# Nanobody designs against a thioesterase domain-containing protein

The target was a thioesterase domain-containing protein from a Deltaproteobacteria bacterium.

Target sequence: MSTPMSELVAQLVKLNPEARASAINAFSGGLDAHLGLRFTWCDQDKVIATLTAQQEHTQVYGLVHGGVYCSMVEAVGSCGSAMRHLPSGRLPVGVKNQTEFRRGVRAGTILTATGIPSETTEDGSTWQVEITDPSGRLCASGRLTTRALPPGTPVGGKALRLPTSGS

Starting nanobody, numbered sequentially along the chain: QVQLVESGGGLVQAGGSLRLSCAASGYTGSIRGVGWYRQAPGKERELVAGISIIRGDTYYADSVKGRFTISRDNAKNTVYLQMNSLKPEDTAVYYCAAGPGNFIVWAYWGQGTQVTVSS

All structures and binding outcomes here were predicted computationally rather than measured.

## CDR2 and the target's Ser22–Arg38 stretch

The first design combined Ser30Glu with Tyr59Leu. Ser30 in CDR1 had no steady contact, while Tyr59 in CDR2 lay against target Leu15, Ser22 and Ala23. The calculation strongly disfavored the pair and found no reliable pose. Leucine may have covered this patch less well than a broad ring, though the added charge could also have mattered.

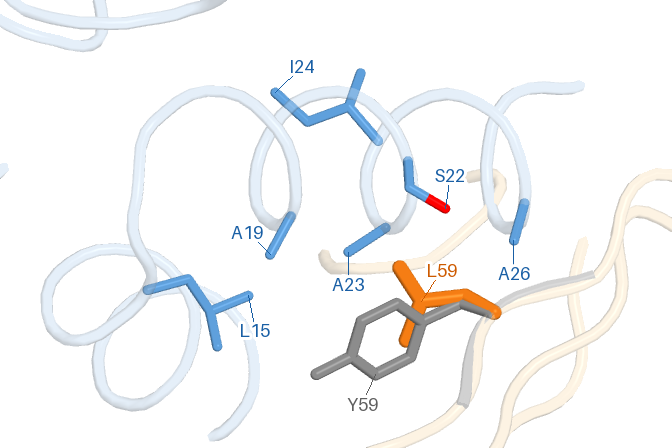
Tyr59Leu, overlaid on the earlier pose near target Leu15, Ser22 and Ala23, with the old side chain gray, the new one orange and target residues blue. These views use one predicted model apiece and draw its polar contacts as dashes; the discussion ignores those that don't recur across predictions.

Asp57Tyr and Thr58Trp altered adjacent CDR2 residues. Asp57 had formed a salt bridge with target Arg38, and Thr58 had grazed target Ser22 and Ala26. This design was also strongly disfavored against the starting nanobody. No dependable complex emerged, plausibly because a charge pair was lost and bulky rings were added.

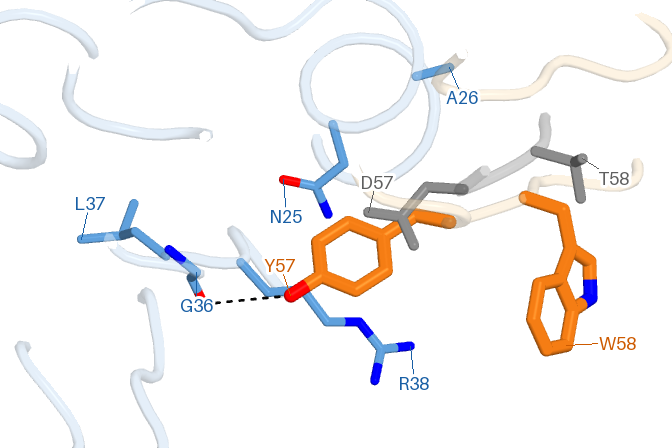
Asp57Tyr and Thr58Trp near target Asn25, Ala26 and Arg38.

## Around target Ile24 and Phe27

In CDR3, Phe103Leu replaced a ring resting on target Ile24 and Ala82, and Tyr108Met changed a residue without steady contact. The calculation showed no real preference, so the starting nanobody remained the current lead. Leu103 kept the Ile24 contact, Met108 stayed off the target, and binder Asn102 gained a backbone hydrogen bond with target Phe27. An aliphatic side chain seemed tolerable at 103.

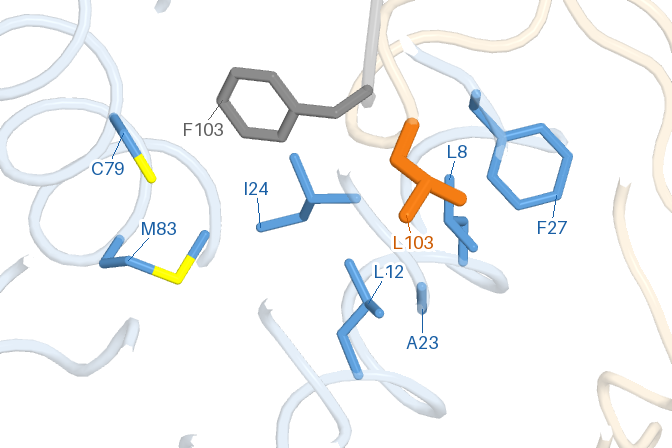
Phe103Leu near target Leu12, Ile24 and Phe27.

Next came Gly33Ser in CDR1 and Ser52Asn in CDR2. Gly33 had no steady contact, whereas Ser52 sat against target Ala26 and hydrogen-bonded to the backbones of Ala26 and Ser28. The calculation favored this design, which became the current lead. Asn52 preserved those interactions, Ser33 reached target Phe27, and binder Phe103 gained a backbone hydrogen bond with that same residue. Binder Arg55 and Asp57 also added contacts, to target Ala33 and Asn25 respectively. A closer fit may explain the gain, but neither substitution was tested alone.

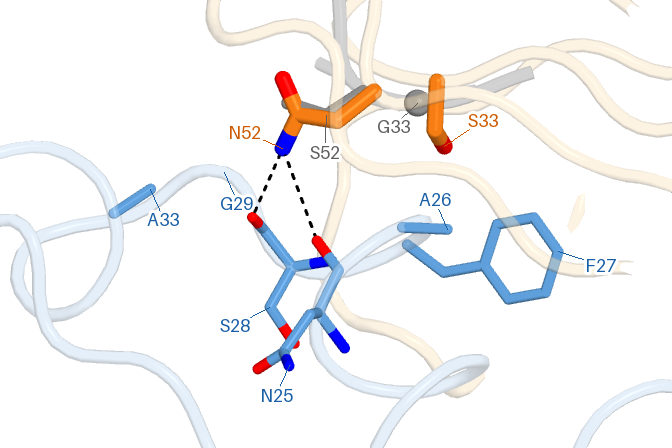
Gly33Ser and Ser52Asn beside target Ala26, Phe27 and Ser28.

Ile104Leu and Ala107Asp were then made in CDR3. Ile104 had touched target Val9 and Leu162, with a backbone hydrogen bond to Ser6, while Ala107 had no steady partner. Favored by the calculation, both substitutions entered the current lead. Leu104 now lay against target Leu8 and Phe27, and Asp107 made no steady contact. Binder Ser33 gained a hydrogen bond to the target's Ala26 backbone, although framework contacts with target Glu7 and Gln11 disappeared. Leucine's different branching may have suited the hydrophobic patch better.

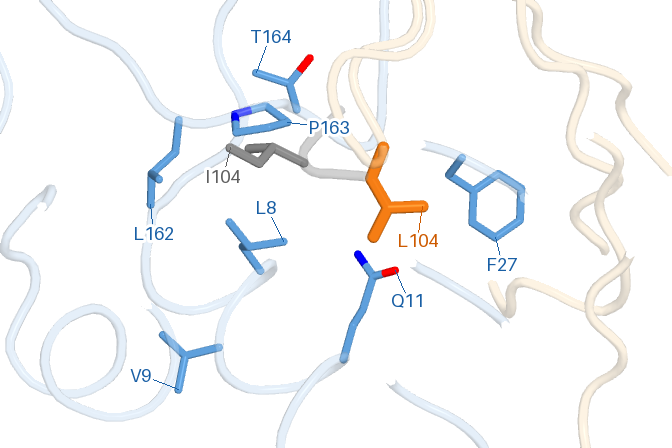
Ile104Leu among target Leu8, Val9, Phe27 and Leu162.

## CDR2 and its neighbors, from target Asn25 to Arg38

Gly50Arg and Arg55Leu both lay in CDR2. Gly50 had brushed target Ala26 and Phe27. Arg55 had rested on target Ala33 and hydrogen-bonded to the Leu37 backbone, despite the like charge of Arg38 nearby. The calculation strongly disfavored the design and could not place it reliably. Arginine may have been too large for position 50, and a leucine side chain cannot donate hydrogen bonds.

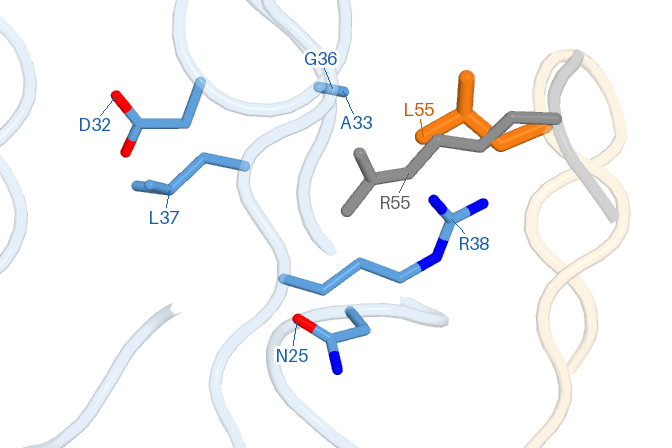
Arg55Leu, overlaid on the earlier pose near target Ala33, Leu37 and Arg38.

Asn52Lys and Arg55Lys put lysines at the positions bonded to the target backbone at Ala26, Ser28 and Leu37. The result was strongly disfavored, again without a credible pose. Keeping the positive charge at 55 was not enough in this pairing. Lysine lacks arginine's flat array of hydrogen-bond donors, and it may also have been too long at 52.

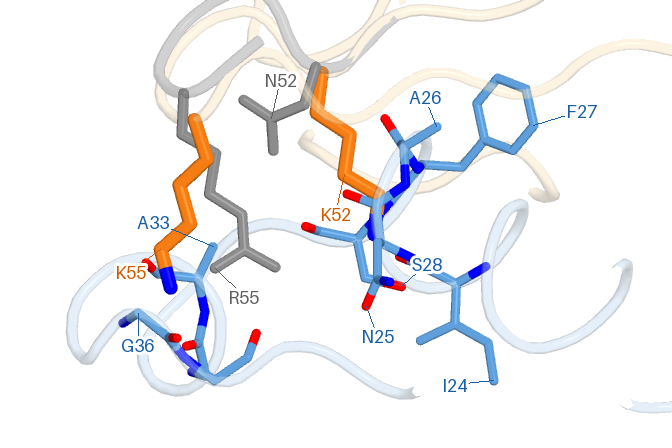
Asn52Lys and Arg55Lys, overlaid on the earlier pose near target Ala26, Ser28, Ala33 and Leu37.

Ile51Val shortened a residue that only skimmed target Ala26 and Phe27, while Asp57Thr replaced the acid that touched target Asn25 and paired with Arg38. The calculation came out strongly against them. Val51 remained marginal, and Thr57 touched both former partners and hydrogen-bonded to the Asn25 backbone. That neutral bond probably could not make up for the salt bridge.

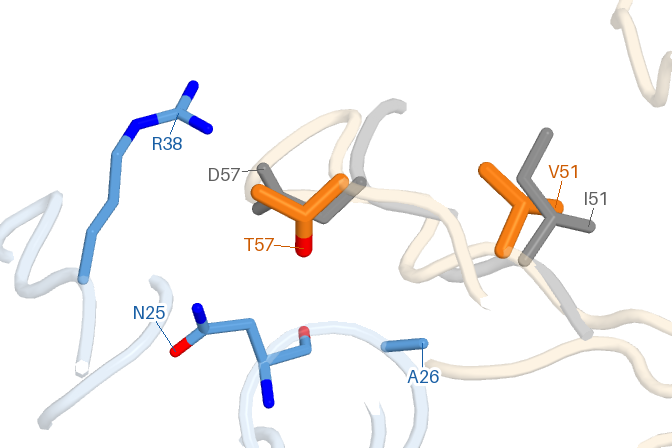
Ile51Val and Asp57Thr near target Asn25, Ala26 and Arg38.

Gly50Ala added a methyl group near target Ala26 and Phe27, and Asp57Ser removed the charge facing target Arg38. This pair, too, was strongly disfavored. With no trustworthy pose, the cause remained uncertain, but both a missing salt bridge and crowding at 50 fitted the earlier designs.

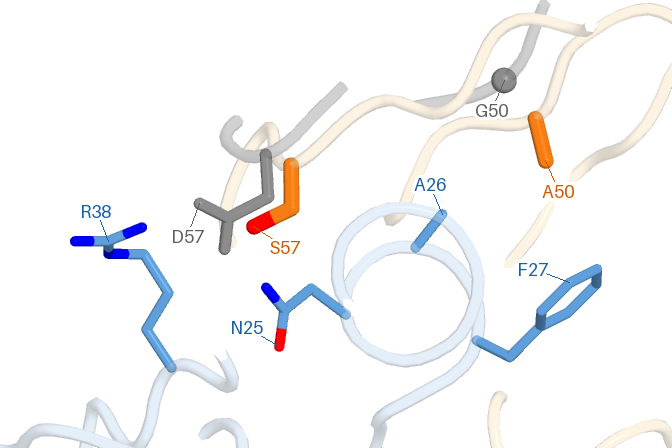
Gly50Ala and Asp57Ser near target Ala26, Phe27 and Arg38.

Ile51Leu, at the fringe of the interface, accompanied Leu104Ser, at the CDR3 contact with target Leu8 and Phe27. The calculation strongly preferred the current lead. Leu51 stayed peripheral, while Ser104 moved to target Pro163 and hydrogen-bonded to its backbone. Binder Phe103 also lost its packing against target Ala23 and Phe27. A small polar residue probably left the hydrophobic patch poorly covered.

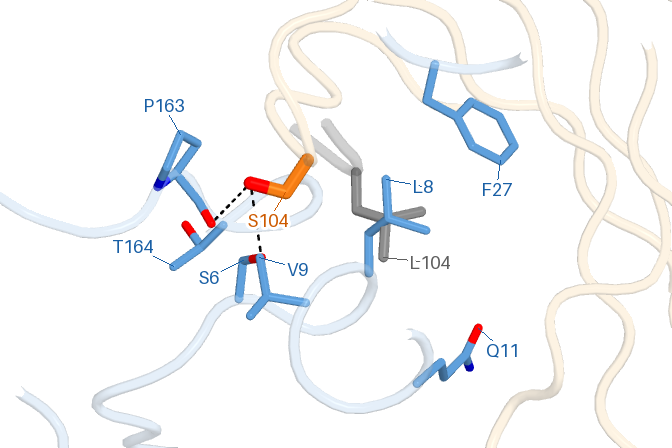
Leu104Ser near target Leu8, Phe27 and Pro163.

Ser33Arg changed the CDR1 residue touching target Phe27 and the Ala26 backbone, and Arg55His changed the one reaching target Ala33 and Leu37. Strongly disfavored by the calculation, the design had no reliable placement. Arginine may have overfilled the space at 33, and histidine may have lacked the reach needed at 55.

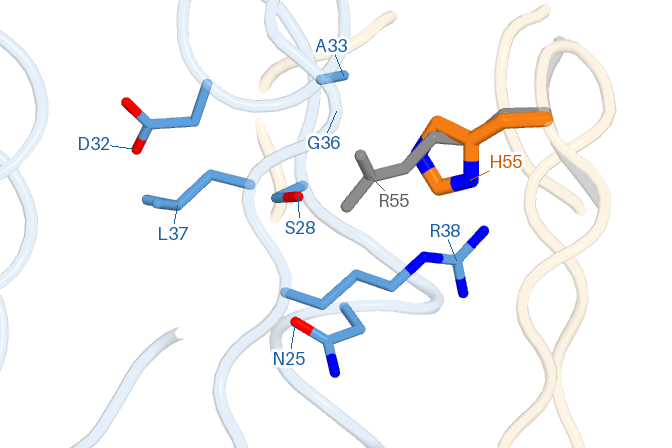
Arg55His near target Ala33, Leu37 and Arg38.

## The aromatic side chains of CDR3

Val34Leu enlarged a CDR1 residue that grazed target Phe27. Alongside it, Phe103Tyr added a hydroxyl to the ring lying among target Leu12, Ala23, Ile24 and Phe27. The calculation disfavored the combination. Leu34 remained marginal, and Tyr103 kept its contacts except Ala23. Binder Tyr59 and Leu104 lost touch with target Phe27, and binder Ser33 lost its hydrogen bond. A hydroxyl may have sat awkwardly in these nonpolar surroundings, or Leu34 may have nudged the loops.

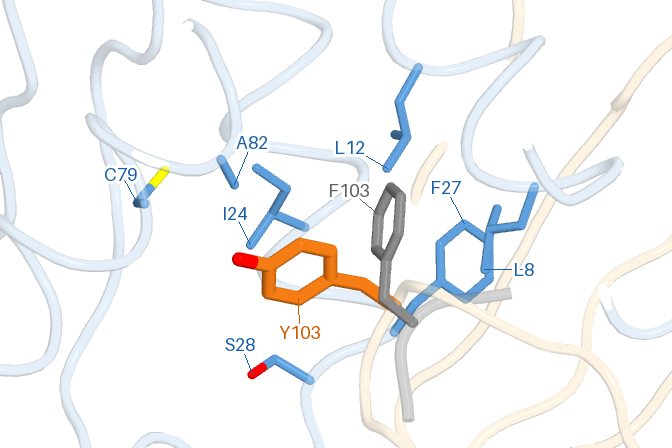
Phe103Tyr near target Leu12, Ile24 and Phe27.

Arg32Asn replaced a CDR1 residue that by then had no steady contact, and Trp106Phe shrank a ring resting on target Phe27. The calculation favored this design, and it became the current lead. Phe106 kept the Phe27 contact, Asn32 lightly touched target Ser28 and Gly29, and binder Phe103 lost its packing against Phe27. These contacts did not explain the improvement.

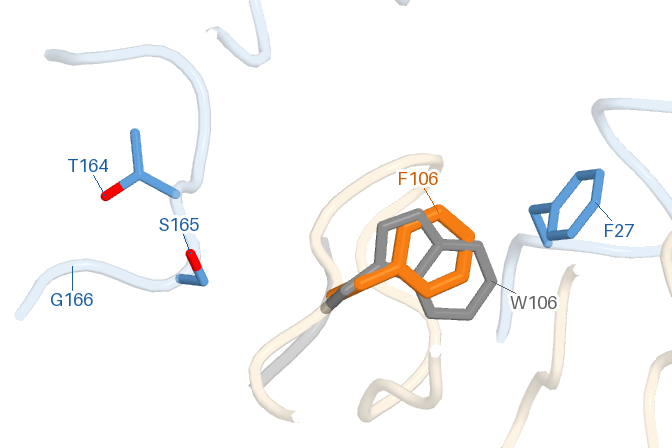
Trp106Phe near target Phe27, Thr164 and Ser165.

## CDR2 and the rim of CDR3

Asn52Ser restored the original residue facing target Ala26 and Ser28. With it, Arg55Gly removed a side chain that lay against target Ala33 and Arg38 and bonded to the backbones of Ala33 and Leu37. The design was strongly disfavored. Ser52 preserved its position's contacts, but Gly55 only brushed Arg38, and the pose shifted. Losing arginine's anchoring was the likelier cause, although reverting 52 may have contributed.

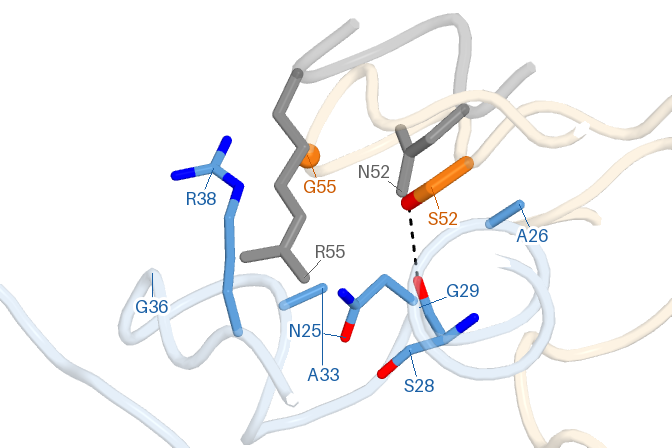
Asn52Ser and Arg55Gly near target Ala26, Ser28, Ala33 and Arg38.

Ile51Arg and Asp107Glu altered residues in slight contact with the target, the former at Ala26 and Phe27, the latter at Thr164 and Ser165. The calculation strongly disfavored them. Arg51 merely grazed Ala26, Glu107 had no steady partner, and binder Ser33 lost its hydrogen bond. Direct contacts explained little. Since valine and leucine at 51 had also appeared in disfavored designs, isoleucine may have supported the shape of CDR2.

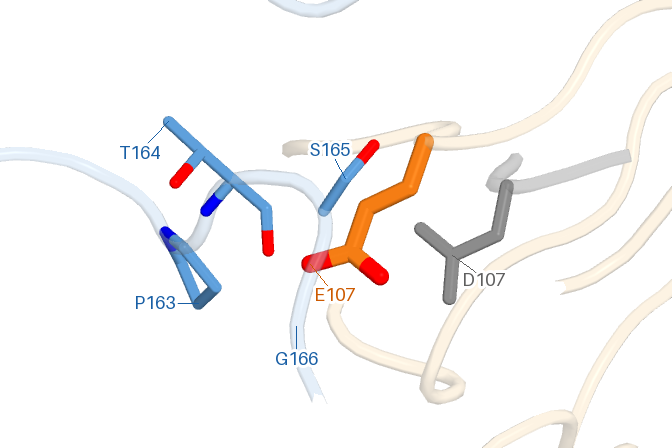
Asp107Glu near target Pro163, Thr164 and Ser165.

Arg55Thr shortened the side chain spanning target Ala33, Leu37 and Arg38, while Gly99Gln changed a CDR3 residue without steady contact. This design was disfavored relative to the current lead. The pose shifted, Thr55 retained only its packing on Ala33, and Gln99 reached target Phe27. That new contact apparently did not offset the lost hydrogen bonds.

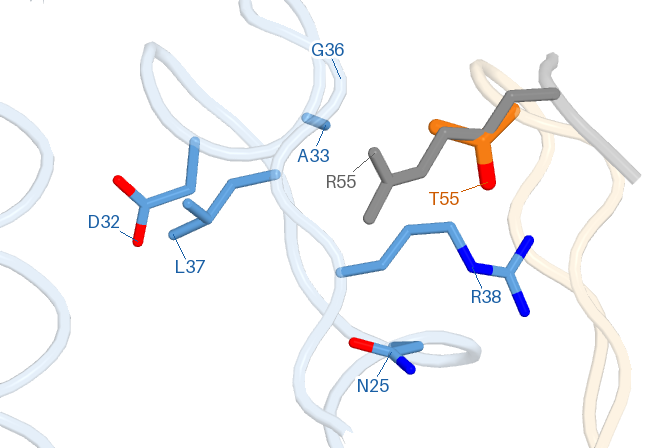
Arg55Thr near target Ala33, Leu37 and Arg38.

Tyr59Gly removed a ring that had come to cover target Leu15, Ala19, Ser22, Ala23 and Phe27, and Asn102Arg replaced a CDR3 residue touching target Pro163. The calculation strongly disfavored the pair and gave no dependable pose. As with leucine at 59, lost ring coverage was a plausible cause, though Arg102 could have shared responsibility.

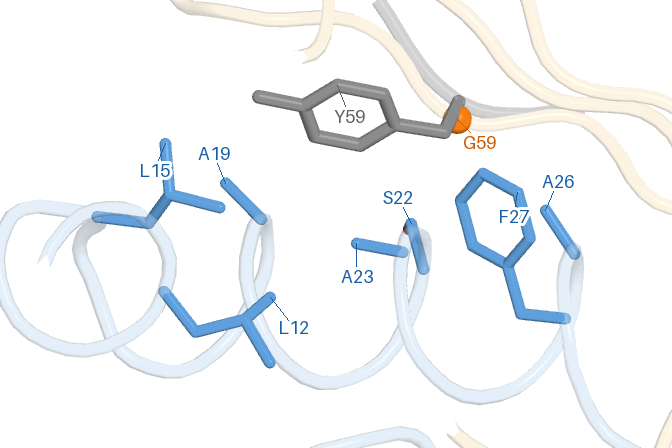
Tyr59Gly near target Leu15, Ala19, Ser22, Ala23 and Phe27.

## The whole interface

The best design carried Arg32Asn, Gly33Ser, Ser52Asn, Ile104Leu, Trp106Phe and Ala107Asp. The calculation strongly favored it over the starting nanobody and modelled its interface confidently.

Final sequence: QVQLVESGGGLVQAGGSLRLSCAASGYTGSINSVGWYRQAPGKERELVAGINIIRGDTYYADSVKGRFTISRDNAKNTVYLQMNSLKPEDTAVYYCAAGPGNFLVFDYWGQGTQVTVSS

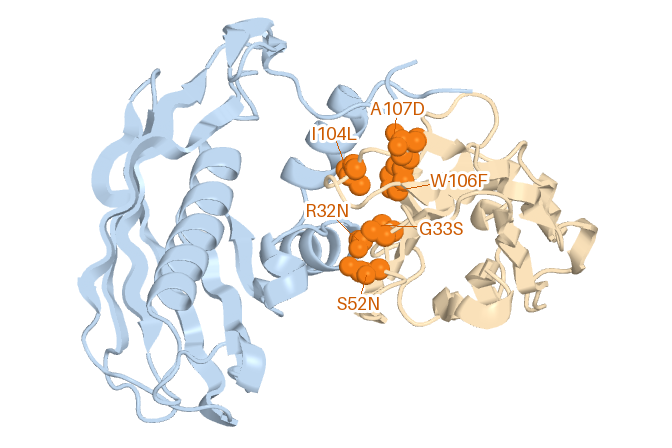
The final complex, with the target pale blue, the binder pale orange and side chains that differ from the start shown as orange spheres.

The predictions favored a hydrophobic grip around target Phe27, shared by binder Leu47, Tyr59, Leu104 and Phe106. Leu104 also covered target Leu8, and Tyr59 spread a broad ring over the neighboring helix. Position 103, against target Leu12 and Ile24, suited phenylalanine and appeared to tolerate leucine.

Along the target's exposed backbone, the predictions favored compact polar residues, Ser33 and Asn52, near Ala26, and the long hydrogen-bond donor Arg55 at Ala33 and Leu37. They also favored an acid at binder position 57 to pair with target Arg38.

Because substitutions came in pairs, these preferences remain inferences. On the predictions, the changes to avoid were replacing Gly50, Ile51, Arg55 or Tyr59, neutralizing Asp57, putting long basic side chains at 33 or 52, and adding polar groups at 103 or 104.